The starting design is a 65-residue minibinder that lays its second and third helices, and the loop leading into the second, against a helical face of an Hpt domain-containing protein from Opitutaceae.

Target: MDTSPSNPPNLALAQLMDVVGPESTRDLVSTYLKEFDGLIRTMAGGDREAQHRATHALKSSSRHMGLLTLSGRLQALESRLLTPGGQITAQDLAAVTEEFNRASKPLRTFVHTGG

Starting binder: MKTKEELIKEGEKLFKKIEKEAVDDFILNLVAKPVRNQMYSISKEELEKALKYLRENLEEYKRSS

Structure prediction before any mutation:
Amino acid sequence: MDTSPSNPPNLALAQLMDVVGPESTRDLVSTYLKEFDGLIRTMAGGDREAQHRATHALKSSSRHMGLLTLSGRLQALESRLLTPGGQITAQDLAAVTEEFNRASKPLRTFVHTGG
Amino acid sequence: MKTKEELIKEGEKLFKKIEKEAVDDFILNLVAKPVRNQMYSISKEELEKALKYLRENLEEYKRSS
């Protein structure tokens, strides 16, 4: 069942709205959506420490946005980076991006209809 | 039962702790900013709820790190 355009798309965002209000919640969602590409780029090309920080940042921010499947994928990649010799492949990044594109659609609607 | 003044002092400690211990959780840091900015103007009950949210998410960050 569709929620109203101004309603939060998931429980995590409903909690954020309860804490900081609708305007601040939309700003946070907008920031998350804008930061994704830069963090993915760092995961692809950064040194190992930078890759780990970017992966952890995306994992944590995805959880805050209620994107739990995406956060779980990023947890697996973070664990691999902590293993000697572990690598993030182009295939891994494509899978993360695909999940982001799917899961972020309600977030984009939430941001655009509120503002 | 805590006073609003006591909650404000706890909030200041919590904001510093988030900045120091969860530096790469940019959403948590960005949630902390509006809470800090509005803590003097919102009710004690609203501040309690906001600080609880921040505290619980900092603990989750630490558990998942």

Binder helix 2 supplies mostly hydrophobic contacts, while the loop and helix 3 reach polar target residues, including His56, Ser60, Arg63 and His64. Every structure here, and every gain, loss or lack of change, is computed rather than measured. Each trial makes one replacement in the reference, meaning the best design so far.

Q: Binder loop residue Asp25 rests against target Ser60 and hydrogen-bonds to target His64. Is p.Asp25Lys predicted to be neutral for binding?

A: No, it is strongly detrimental. Lysine finds no stable partner, and neighbouring binder residues lose contacts too. A short hydrogen-bond acceptor probably holds this loop in place as a long, positive side chain cannot.

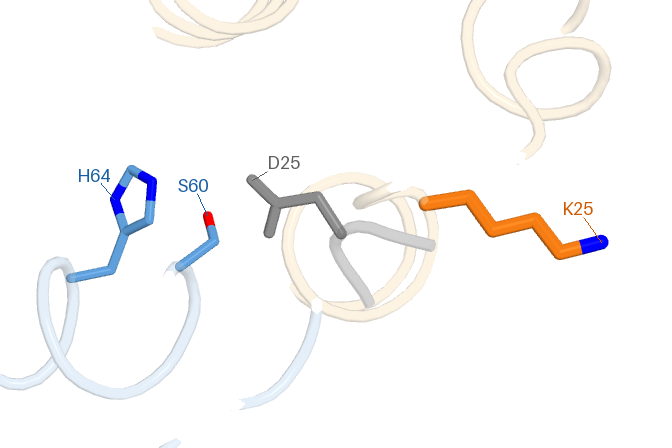
Close-up of p.Asp25Lys with target Ser60 and His64, showing the old side chain in gray, the new in orange and target residues in blue. Here and below, any dashes link polar atoms that lie close in one sampled model; the text goes by what most predictions agree on, which may be fewer bonds.

Q: Binder Asp24, in the same loop, hydrogen-bonds to target His56. True or false: p.Asp24Leu strengthens predicted binding.

A: False; modelled binding weakens. Leucine lies against target Arg53 and His56 but cannot hydrogen-bond with its side chain. This basic patch seems to prefer an acid.

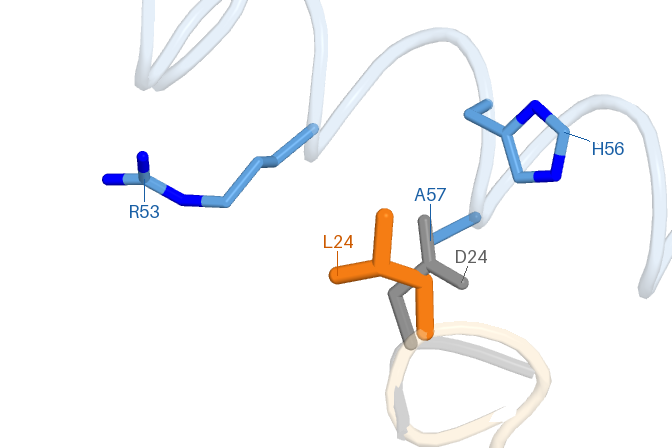
Close-up of p.Asp24Leu with target Arg53, His56 and Ala57.

Q: Binder Tyr61, in helix 3, leans on target His56. After p.Tyr61Leu, how well is the binder expected to bind?

A: Far less well. Leucine still meets His56, but binder Asp24 loses its hydrogen bond to that residue. A purely aliphatic side chain may be a poor match for these polar surroundings.

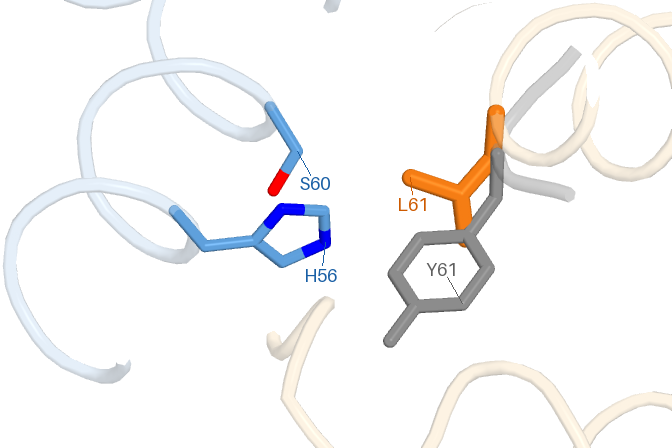
Close-up of p.Tyr61Leu with target His56 and Ser60.

Q: Binder Phe26, in helix 2, nestles among target Thr31, Tyr32, Glu35, Leu39 and Ser61. Does p.Phe26Gln leave predicted binding unchanged?

A: No, it is detrimental. Glutamine hydrogen-bonds to target Glu35 but gives up the ring's broad packing, which is probably worth more.

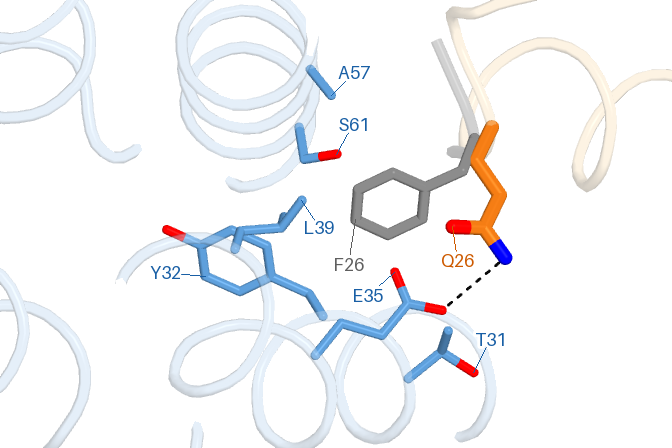
Close-up of p.Phe26Gln with target Thr31, Tyr32, Glu35, Leu39, Ala57 and Ser61.

Q: The reference still has Tyr61 against target His56. True or false: p.Tyr61Glu strengthens modelled binding.

A: True, predicted binding improves, and this design becomes the reference. Glutamate stays against His56 and hydrogen-bonds to both it and target Ser60. Binder Asp24 trades its bond to His56 for a salt bridge with target Arg53. The gain plausibly comes from giving these polar groups well-placed acidic partners.

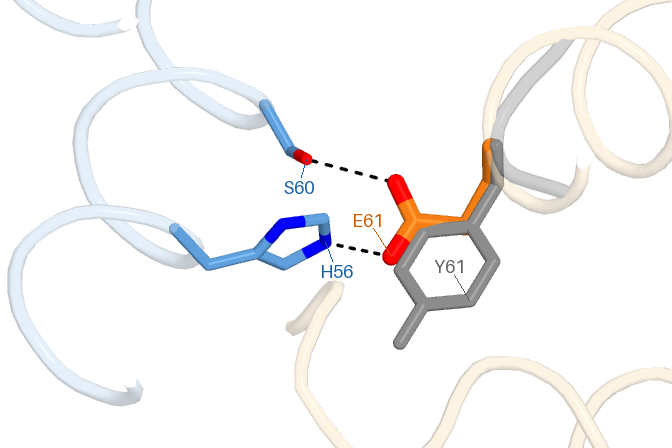
Close-up of p.Tyr61Glu with target His56 and Ser60.

Q: Binder Lys49, in helix 3, lies against target Asp18 and forms a salt bridge with it. How does predicted binding fare after p.Lys49Leu?

A: It stays about the same, so the reference keeps lysine. Leucine touches Asp18 without the charge pairing. The bridge may add little, as is common when water competes for both charges.

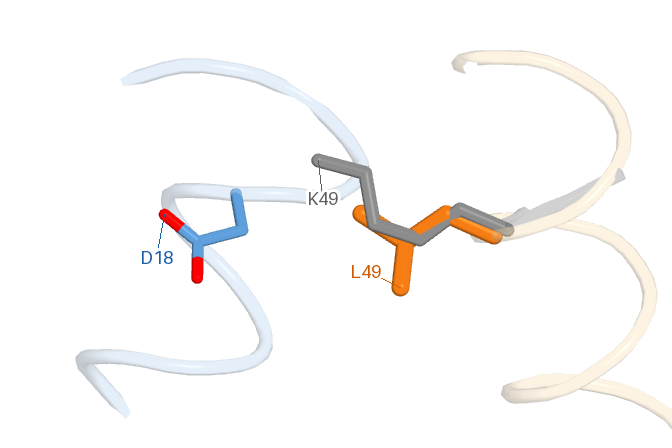
Close-up of p.Lys49Leu with target Asp18.

Q: Binder Glu61 hydrogen-bonds to target His56 and Ser60. Is p.Glu61Val a neutral change in the prediction?

A: No, it is very damaging. Valine only grazes target His56 and Arg63. It appears too short to fill the space, and it has no polar group to maintain the bonds.

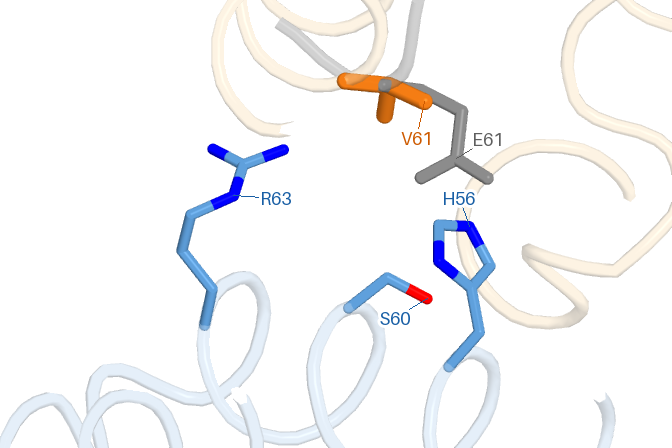
Close-up of p.Glu61Val with target His56, Ser60 and Arg63.

Q: Binder Glu60, in helix 3, rests along target Arg63. True or false: p.Glu60Asp is expected to tighten binding.

A: False; predicted binding gets weaker. Aspartate actually gains a salt bridge with Arg63, while binder Val31 loses touch with target Leu28. The contacts offer no clear explanation, though aspartate's lower preference for helices could contribute.

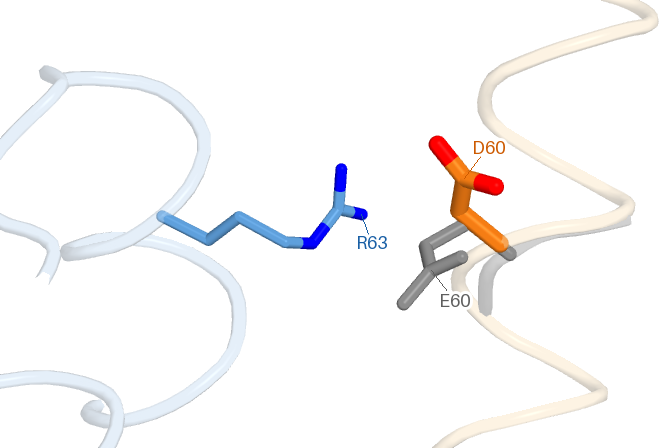
Close-up of p.Glu60Asp with target Arg63.

Q: With Glu61 still bonded to target His56 and Ser60, how well is the binder expected to bind after p.Glu61Arg?

A: Much less well. Arginine hardly reaches His56, and the salt bridge between binder Asp24 and target Arg53 disappears. A bulky positive group probably sits badly on a surface already rich in basic residues.

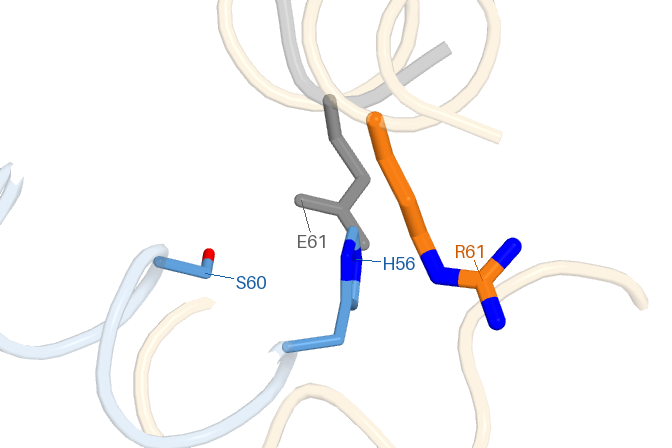
Close-up of p.Glu61Arg with target His56 and Ser60.

Q: Binder Lys49 remains paired with target Asp18. Is p.Lys49Arg neutral as far as predicted binding goes?

A: Yes, neutral, and it is not adopted. Arginine keeps the charge but makes only glancing contact with Asp18, again suggesting that little depends on this pair.

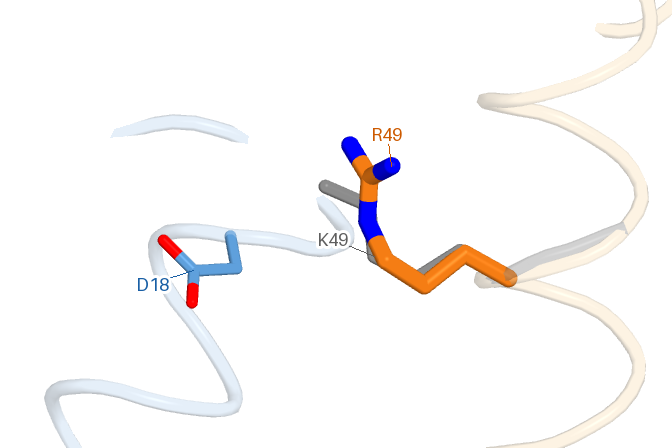
Close-up of p.Lys49Arg with target Asp18.

Q: Binder Tyr53, in helix 3, covers target Gln15, Leu16 and Val19. True or false: p.Tyr53Lys improves computed binding.

A: False; predicted binding falls sharply. Lysine retains only Val19, and binder Asn57 loses its hydrogen bond to target Arg63. A slender, charged chain is likely a poor cover for this largely hydrophobic patch.

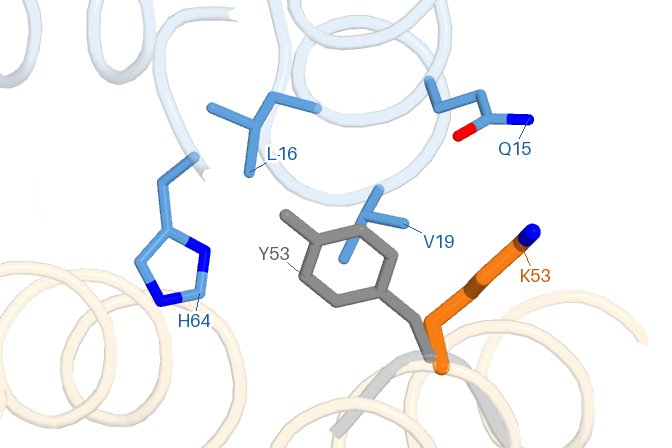
Close-up of p.Tyr53Lys with target Gln15, Leu16, Val19 and His64.

Q: The binder's Leu28, in helix 2, presses on target His64. What is the predicted strength of binding after p.Leu28Ala?

A: Far lower than before. Alanine makes no lasting target contact, binder Asp25 loses its hold on target Ser60 and His64, and the salt bridge from binder Asp24 breaks. Leucine's bulk seems to brace the adjoining loop as well as cover the histidine.

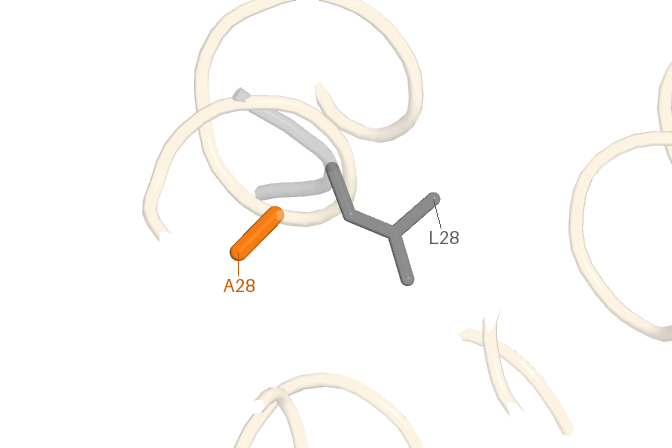
Close-up of p.Leu28Ala, with the old binder superimposed on the new pose and no target residues drawn.

Q: Binder Pro34, in helix 2, touches target Val20. Is p.Pro34Val modelled as a neutral change?

A: No, it is beneficial, and it joins Glu61 in the new reference. Valine keeps Val20 and also reaches target Ser24, while binder Phe26 regains a contact with target Thr31 that was lost with p.Tyr61Glu. The extra packing may help, as may restoring the backbone hydrogen-bond donor that proline denies a helix.

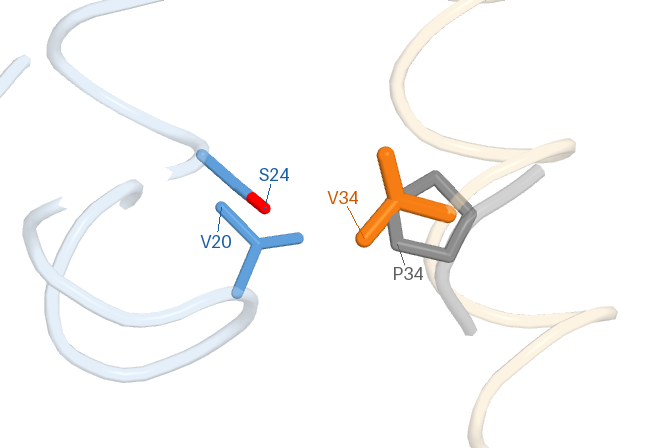
Close-up of p.Pro34Val with target Val20 and Ser24.

Q: Binder Lys49 still forms its salt bridge with target Asp18. True or false: p.Lys49Glu strengthens predicted binding.

A: False; the prediction is essentially unchanged, and lysine stays. Glutamate has no consistent target contact. That even a reversed charge is tolerated suggests this position contributes little.

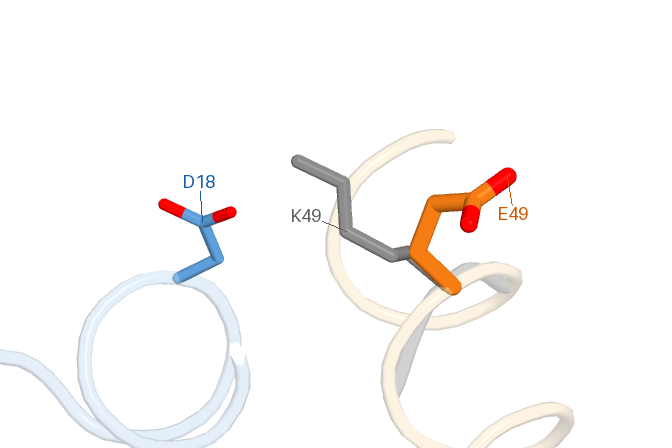
Close-up of p.Lys49Glu with target Asp18.

Q: Binder Val31, in helix 2, sits against the target's Leu16 and Leu28. After p.Val31Leu, how well is the binder predicted to bind?

A: About as well as before, so valine remains. Leucine keeps target Leu16 and exchanges target Leu28 for Val20, to which binder Gln38 adds packing and a backbone hydrogen bond. The gains and losses apparently balance.

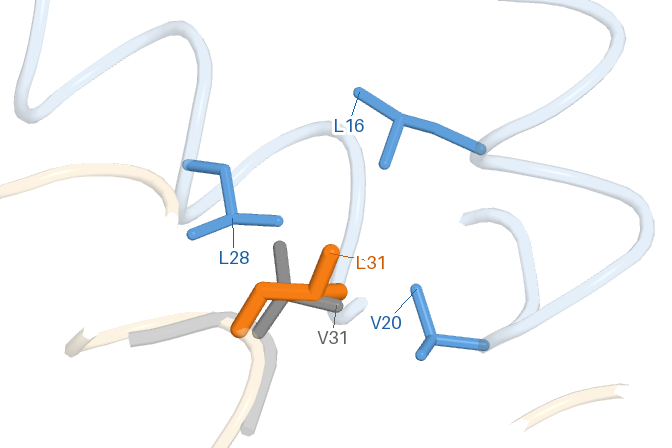
Close-up of p.Val31Leu with target Leu16, Val20 and Leu28.

Q: In the current reference, binder Phe26 contacts target Thr31, Glu35, Leu39, Ala57 and Ser61. Is p.Phe26Tyr expected to be neutral for binding?

A: Yes, and the reference is unchanged. Tyrosine holds on to Glu35, Ala57 and Ser61, though not Thr31 or Leu39. Set beside the glutamine result, this suggests that the aromatic ring matters and an added hydroxyl brings no net benefit.

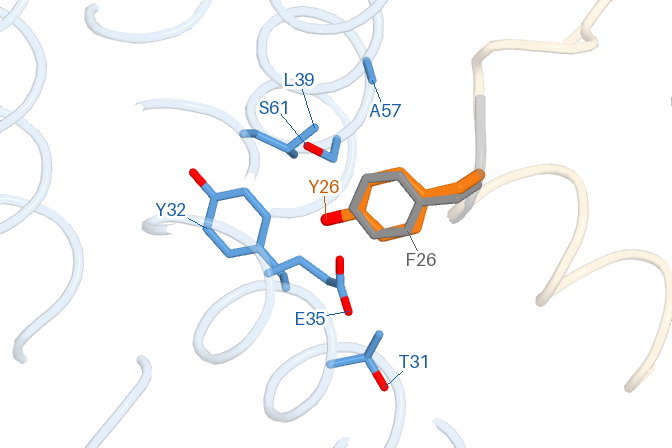
Close-up of p.Phe26Tyr with target Thr31, Tyr32, Glu35, Leu39, Ala57 and Ser61.

The best design overall carries p.Tyr61Glu and p.Pro34Val. It is predicted to bind far better than the starting design, with a confidently modelled interface.

Final binder: MKTKEELIKEGEKLFKKIEKEAVDDFILNLVAKVVRNQMYSISKEELEKALKYLRENLEEEKRSS

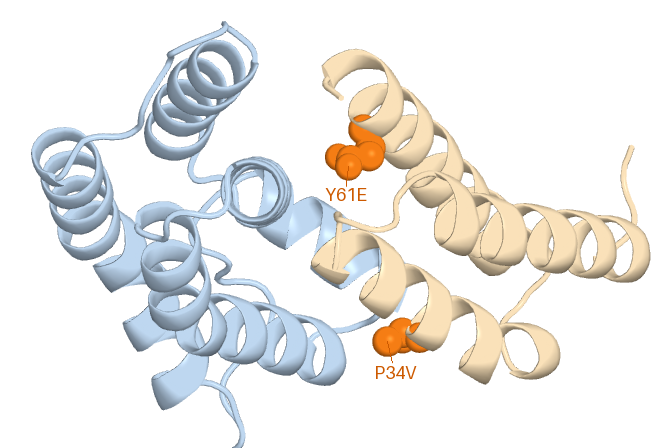
The whole final complex, with the target in pale blue, the binder in pale orange and the side chains that differ from the start as orange spheres.

Against this target, the predictions favor acidic binder residues facing the polar patch: Asp24 at target Arg53, Glu61 at target His56 and Ser60, and Asp25 at target Ser60 and His64. Binder position 60 does better with glutamate than aspartate beside target Arg63.

They also favor substantial packing, with an aromatic ring at binder position 26, tyrosine at 53 over target Leu16 and Val19, and leucine at 28 against target His64. Valine is preferred to proline at binder position 34, position 31 accepts valine or leucine, and position 49 tolerates either charge or none.

The changes to avoid in the binder, according to the models, are positive charges at 25, 53 or 61, aliphatic side chains at 24 or 61, and loss of hydrophobic bulk at 26 or 28. A new hydrogen bond or salt bridge does not by itself ensure better predicted binding.